Designing a minibinder against an integron gene cassette protein

A phenylalanine on one of the target's strands lay at the heart of this site, with a helix of the starting binder resting across its ring. The target was a bacterial integron gene cassette protein, and the binder was a helical minibinder of 68 residues. Every structure and binding effect described here was inferred by computation, and none was measured.

The target sequence was: MPQVLILDSTGGALTARNLKDTLETALHTIVAKELGTSDILLDPSKVGVVTIPCSMNYFEAGPTSQICIMVFAHWSQEREDNLESVRVPQIAAGVREILPEDICGGVFVRLAPGGFAKF

The starting design was: NPDHPGHSPEEVRAGGERAIDAYADVMLNTESRDEQIRAFQERARRYRSQGFSNFARFFEFVAAALSQ

Structure prediction before any mutation:
């Protein structure tokens, strides 16, 4: 199941402006759509989303970034084939539509090799 | 960096990359919420002992968020 980590360097502004819940809810849907494959229809409820306050020094993400959205999912060839050309830009576009213009950031998607099997 | 005394910028960057790797590994490969929480609490203790207080704080926040 894909996992989303929101690194929030806004100093509490997401919560104070009532944007945190809206962004988290939207990311469930956006990520389920953009990381779905022909073999796997992802339910938005199967995407994990966690928001963590974070200092910019912590990841050295650059002085102007306020939000870093990190998306983790298991690797598949179908995901990799158009990750940079379609999936990442589409996630970023969806986030841009949610956030006001004065909140800037970026999206990073990391496909983890290896597998997961429940028994 | 005042949060990472005795560590070079390169050591801090490498530590941050390992923290993100650990987050991804736990969350992608563990479905039990209790096991996820315990894994992050252990990593927080380890990072704190190494002088990486911001990374320790990160995993403490993650464990707290998962506990809600």
């Amino acid at each position: 199941m894909p996992q989303v980590l929101i690194l929030d360097s806004t100093g509490g502004a997401l919560t104070a402006r009532n944007l945190k819940d809206t962004l988290e809810t939207a990311l469930h849907t956006i990520v389920a759509k953009e990381l779905g494959t022909s073999d796997i229809l992802l339910d938005p409820s199967k995407v994990g989303v966690v928001t963590i306050p974070c200092s910019m020094n912590y990841f050295e993400a650059g002085p102007t970034s306020q939000i870093c959205i990190m998306v983790f999912a298991h690797w598949s060839q179908e995901r990799e084939d158009n990750l940079e050309s379609v999936r990442v830009p589409q996630i970023a576009a969806g986030v841009r539509e949610i956030l006001p213009e004065d909140i800037c950031g970026g999206v990073f998607v990391r496909l983890a090799p290896g597998g997961f099997a429940k028994f | 960096n005042p949060d990472h005394p005795g560590h070079s910028p390169e050591e801090v960057r490498a530590g941050g990359e390992r923290a993100i790797d650990a987050y991804a590994d736990v969350m992608l490969n563990t479905e039990s919420r209790d096991e996820q929480i315990r894994a992050f609490q252990e990593r927080a203790r380890r990072y704190r002992s190494q002088g990486f207080s911001n990374f320790a704080r990160f995993f403490e926040f993650v464990a707290a968020a998962l506990s809600q």

That phenylalanine was F72, and around it gathered I20, Y23, A24 and L28 from the binder's first helix. The same helix made salt bridges from R13 to target E60 and from D21 to target R110. On the binder's third helix, N54 and F55 leaned against target Y58, while F58, F61 and V62 covered target I52. Each candidate made a single change to the best design so far.

The first candidate, G16→I in the first helix, was predicted to be neutral. Glycine had only grazed target F59, whereas isoleucine rested against both Y58 and F59. Elsewhere, binder F58 lost its contact with target L5, which may have offset the gain. The starting design stayed in place.

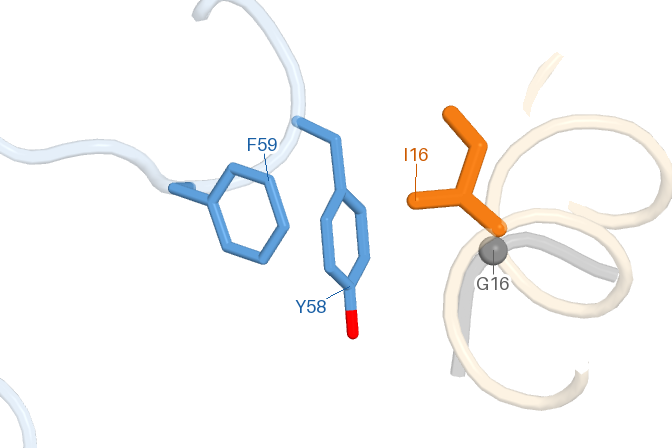
G16→I near target Y58 and F59, with the old side chain in gray, the new one in orange and target residues in blue. Here and below, any dashes link polar atoms that lie close in one sampled model; the description keeps to bonds found in a majority of the models.

L28→W, late in the first helix, was expected to hurt. Leucine had lain against target F72 and A73, with a backbone hydrogen bond to H74. Tryptophan touched all of these, reached target A112 and hydrogen-bonded to the backbone of M1, but the bond to H74 was gone. The bulky ring may have fitted less well despite its reach, and leucine stayed.

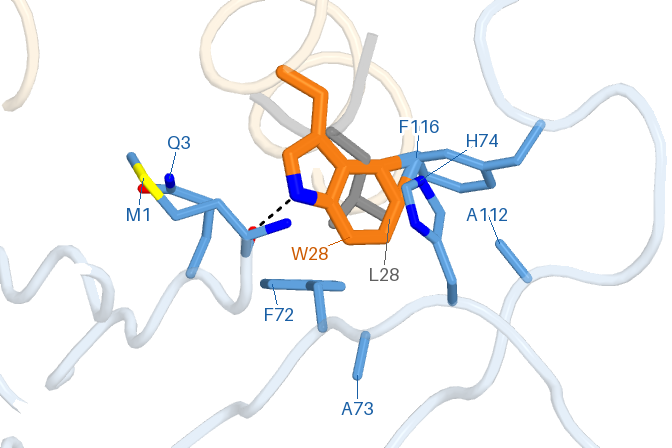
L28→W among target M1, F72, A73, H74 and A112.

With A24→V, a turn earlier on that helix, the design was predicted to bind far more weakly. Alanine had sat against target F72, and with valine the binder could no longer be placed reliably. A likely reading was that the space over the ring admitted a methyl group but not a branched side chain. The change was dropped.

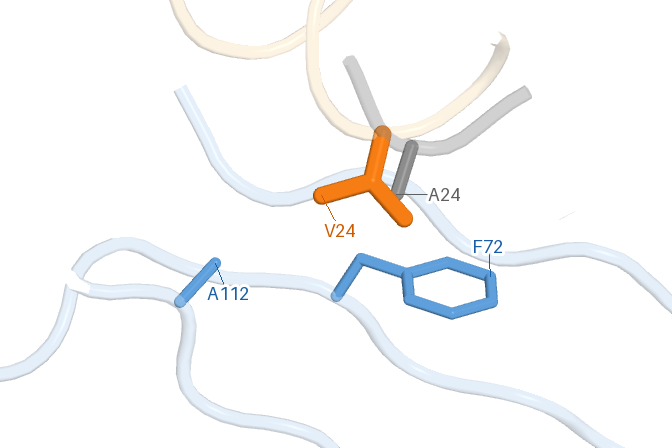
A24→V beside target F72 and A112.

N29→Q, at the end of the first helix, was expected to make little difference and was not kept. The longer amide traded a glancing contact with target H74 for an equally faint one with F116.

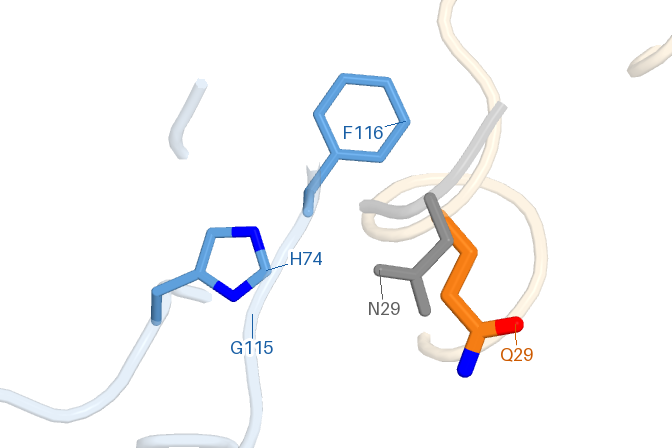
N29→Q with target H74, G115 and F116.

In the third helix, N54→G was predicted to be beneficial. Asparagine had pressed against target Y58, which glycine hardly reached. However, binder D3 now met that tyrosine, binder H4 hydrogen-bonded to its backbone, and binder E17 formed a salt bridge with target R110. Removing a side chain may have made room for the binder's N-terminal loop to approach. This became the best design so far.

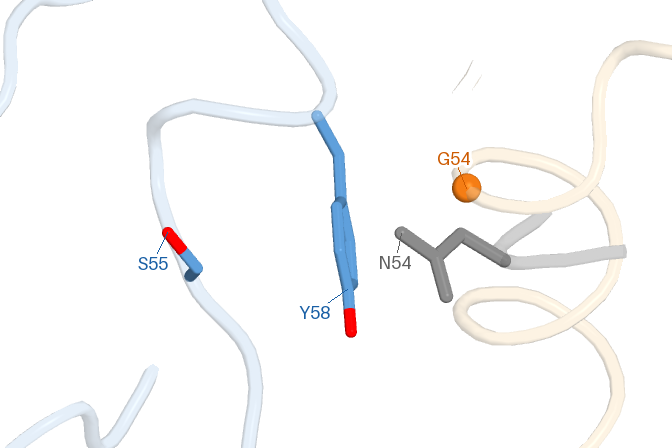
N54→G next to target S55 and Y58.

The next candidate added L28→I and was expected to be a much weaker binder. Isoleucine preserved leucine's packing against target F72 and A73 and added H74, so the contacts alone did not explain the drop. Taken with the tryptophan result, it suggested that this spot was sensitive to side-chain shape as well as hydrophobicity. Leucine was retained.

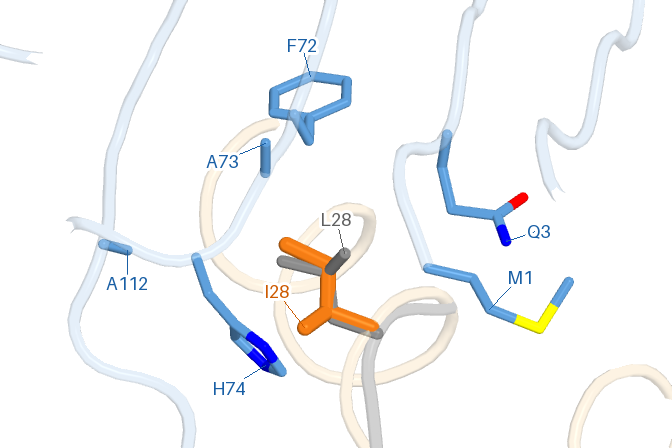
L28→I facing target F72, A73 and H74.

Q36→R, in the second helix, was expected to help. Glutamine had made no lasting contact with the target, and arginine only brushed target Q3, while binder I20 gained packing against target R110. A small shift in how the binder sat may have mattered more than the arginine's own contact. The change was carried forward alongside G54.

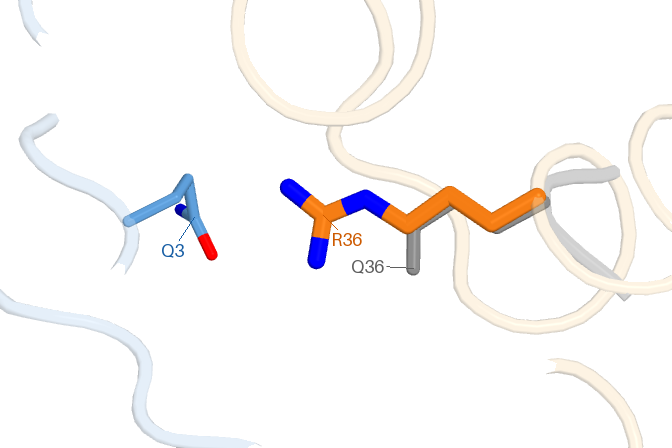
Q36→R near target Q3.

Back in the third helix, F55→Y was predicted to be deleterious. Phenylalanine by now lay against both target Y58 and F59, but tyrosine kept only Y58. Binder D3, H4 and R57 also lost their hold on target Y58. The added hydroxyl perhaps suited this aromatic patch poorly and unsettled its neighbours, and the candidate was set aside.

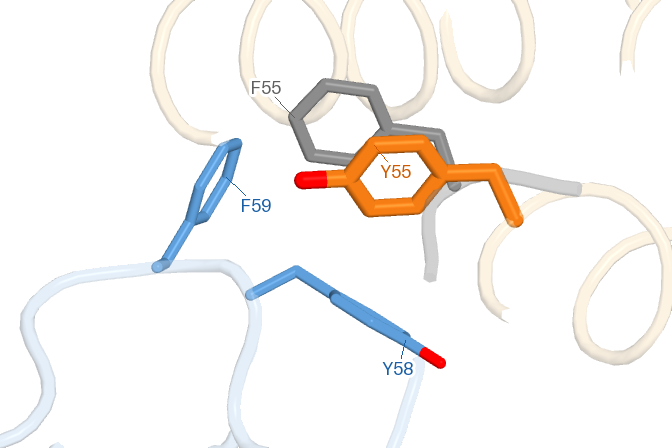
F55→Y beside target Y58 and F59.

The candidate carrying R46→E, in the second helix, was predicted to bind more weakly and was discarded. Neither residue made a stable contact with the target, so the interface offered no explanation. Reversing the charge might have disturbed the binder's own electrostatics.

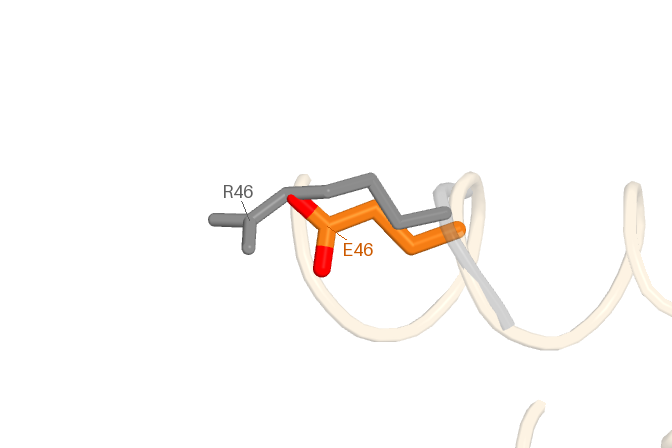
R46→E, with no target residue close enough to be drawn.

F55→R was expected to hurt. Arginine gave up phenylalanine's packing against target Y58 and F59, and binder D3, H4 and R57 again came away from Y58. Both replacements had put a polar group where a plain ring had been, which suggested that this patch preferred a nonpolar partner. Phenylalanine remained.

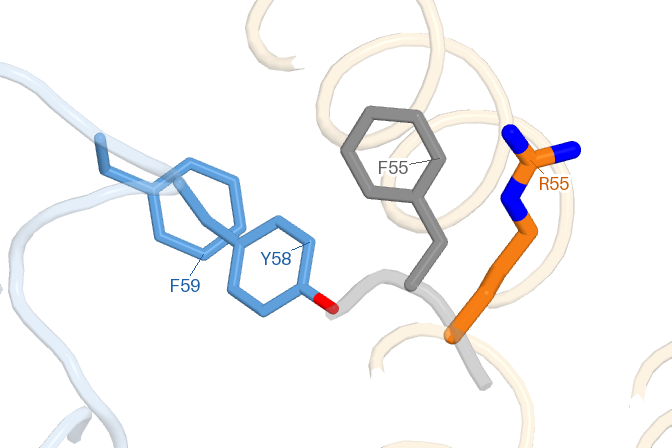
F55→R with target Y58 and F59.

For F52→Y, in the loop before the third helix, the prediction was neutral. Neither ring engaged the target steadily, which may be why a hydroxyl was tolerated here. The best design so far was unchanged.

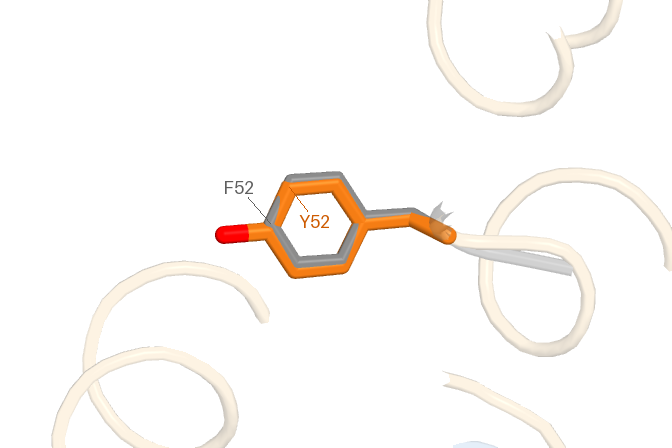
F52→Y, with no target residue within drawing range.

Y47→F, in the second helix, was expected to give a weaker binder. This position had no persistent target contact before or after, yet binder D3, H4 and R57 all lost their contacts with target Y58. The hydroxyl may have helped to organize that end of the binder from within, and tyrosine was kept.

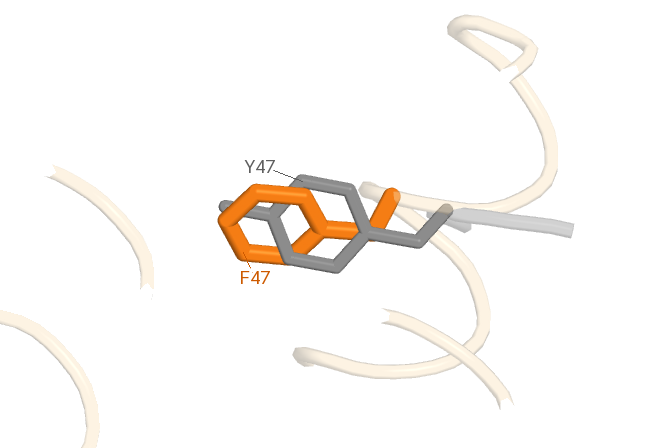
Y47→F, with no target residue near enough to show.

A64→E, in the third helix, was predicted to be neutral and went no further. Neither alanine nor glutamate held on to the target. Binder I20 lost its packing against target R110, apparently at little cost.

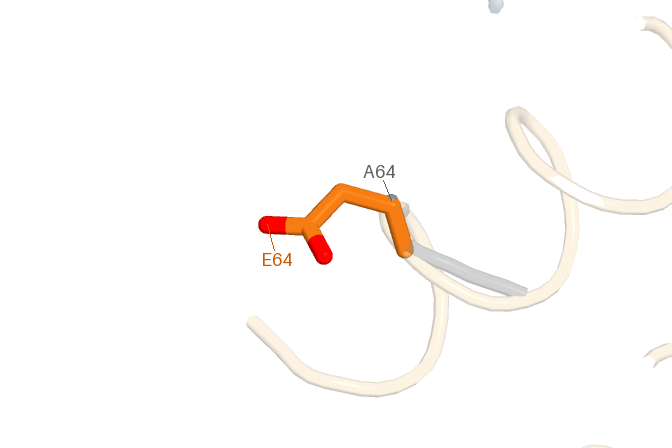
A64→E, with the target too distant to be drawn.

In the N-terminal loop, D3→N was expected neither to help nor to hurt. Aspartate had rested on target Y58, and its uncharged counterpart rested on target M56 instead. The exchange looked roughly even, and aspartate stayed.

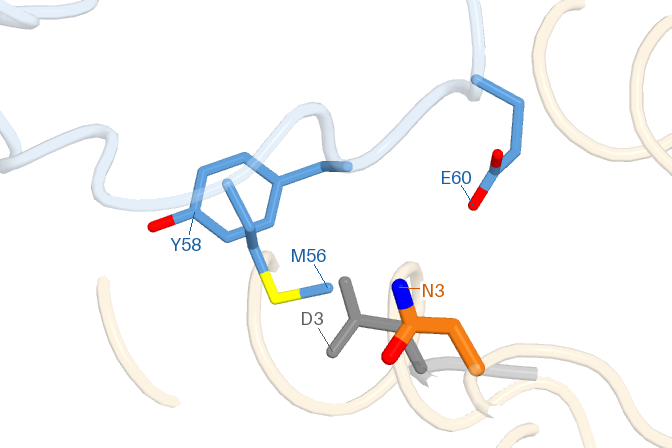
D3→N near target M56, Y58 and E60.

With P9→L, early in the first helix, the design was predicted to bind about as tightly as before. Proline had skimmed target E60, while leucine found no regular partner. Binder A19 gained a contact with target F59 as binder I20 lost its contact with R110, perhaps balancing out. The change was not adopted.

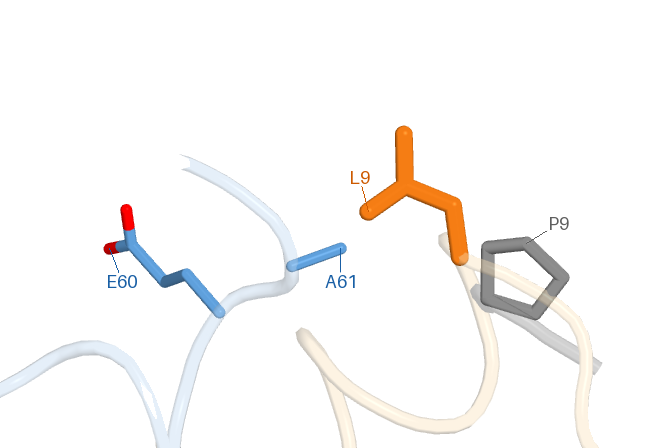
P9→L near target E60 and A61.

F61→R, in the third helix, was predicted to be neutral. Phenylalanine had covered target I52 and P53. Arginine still lay along I52 and made hydrogen bonds to target Y58 and the backbone of P53. Binder N1 also bonded to the backbone of target N57 and binder H4 settled against Y58, while binder I20 left target R110. The new polar bonds may only have repaid the loss of the ring and the cost of shedding water. Phenylalanine was retained.

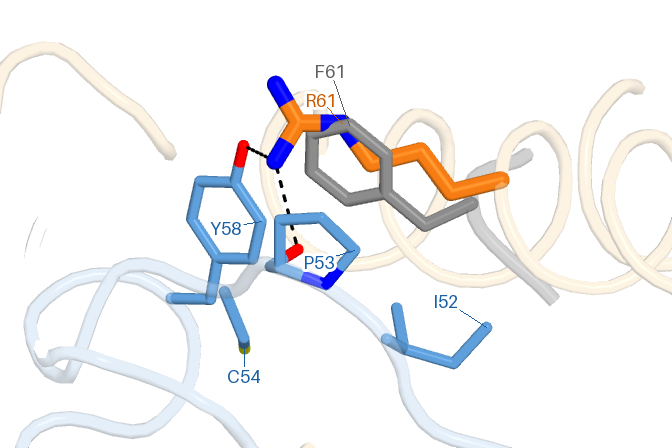
F61→R alongside target I52, P53, C54 and Y58.

I20→T, in the middle of the first helix, was predicted to be deleterious. Isoleucine had spanned target F59, M70, F72 and R110, whereas threonine reached only F72 and R110. The smaller, more polar side chain probably left the hydrophobic surface of F59 and M70 less well covered, and it was not taken forward.

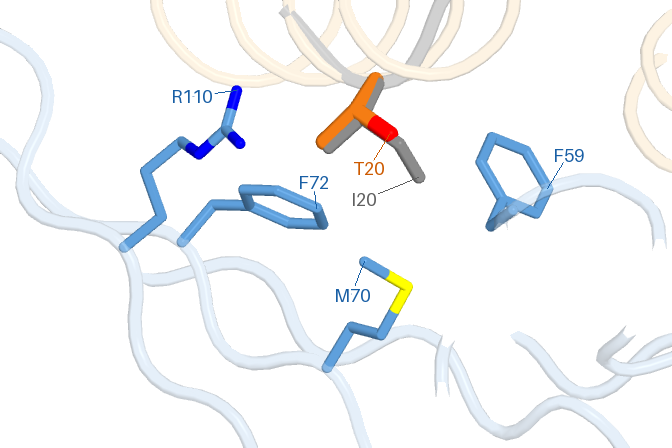
I20→T among target F59, M70, F72 and R110.

R36→L was expected to hurt badly. Arginine's light touch on target Q3 disappeared, though that seemed too small a loss to explain so large an effect. Since arginine had fared better than both glutamine and leucine, its positive charge or its length may have mattered at this edge of the site. It stayed in the design.

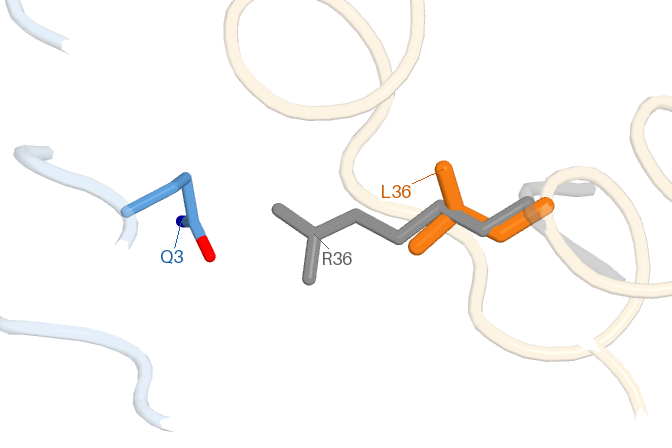
R36→L near target Q3.

The candidate with A65→P, late in the third helix, was predicted to bind far more weakly and was rejected. Alanine had lightly touched target V50, T51 and I52. Proline lost those contacts, and binder I20 slipped off target R110. Lacking a backbone amide hydrogen, proline probably distorted the helix where it approached the target's strand.

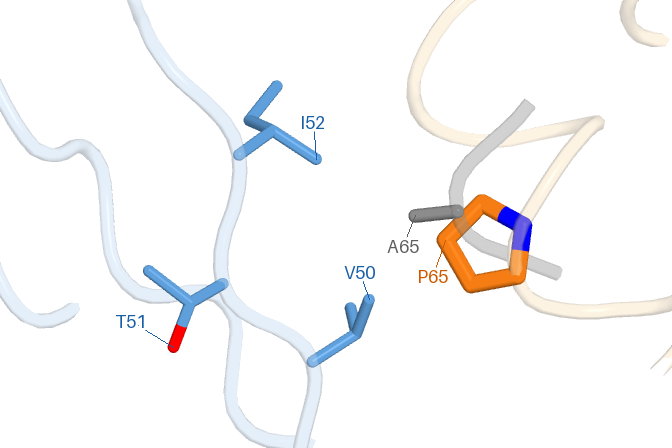
A65→P beside target V50, T51 and I52.

The best design overall therefore carried Q36→R/N54→G. It was expected to be a much stronger binder than the starting design, and its interface was modelled with confidence.

Its sequence was: NPDHPGHSPEEVRAGGERAIDAYADVMLNTESRDERIRAFQERARRYRSQGFSGFARFFEFVAAALSQ

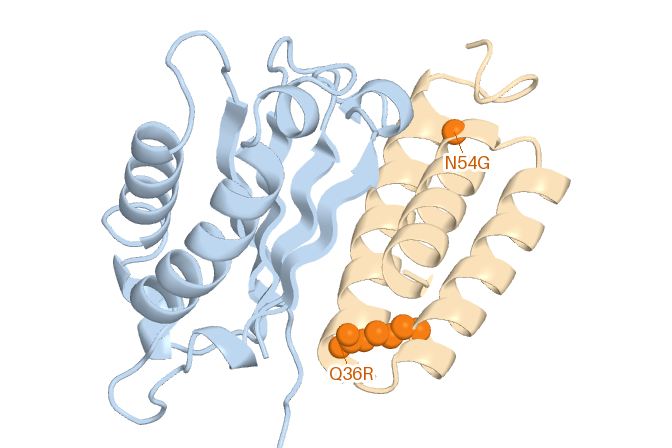
The whole final complex, with the target in pale blue, the binder in pale orange and the side chains that differ from the start as orange spheres.

Taken together, the predictions favored a closely fitted hydrophobic face over target F72. On the binder, that meant isoleucine at 20 to reach target F59 and M70, a small alanine at 24, and leucine at 28. Binder Y23, M27 and the salt bridge from D21 to target R110 completed that face, and binder F58 and V62 covered target I52, though none of these was varied. Binder position 61 accepted either phenylalanine or arginine, both of which lay against I52.

Around target Y58 and F59, the predictions favored a plain phenylalanine at binder position 55 and glycine at 54, with the N-terminal loop drawn in close. They also favored binder R36, R46 and Y47, despite little or no direct contact. They argued against extra bulk at 24, a reshaped side chain at 28, polar groups at 20 or 55, leucine at 36 and proline at 65.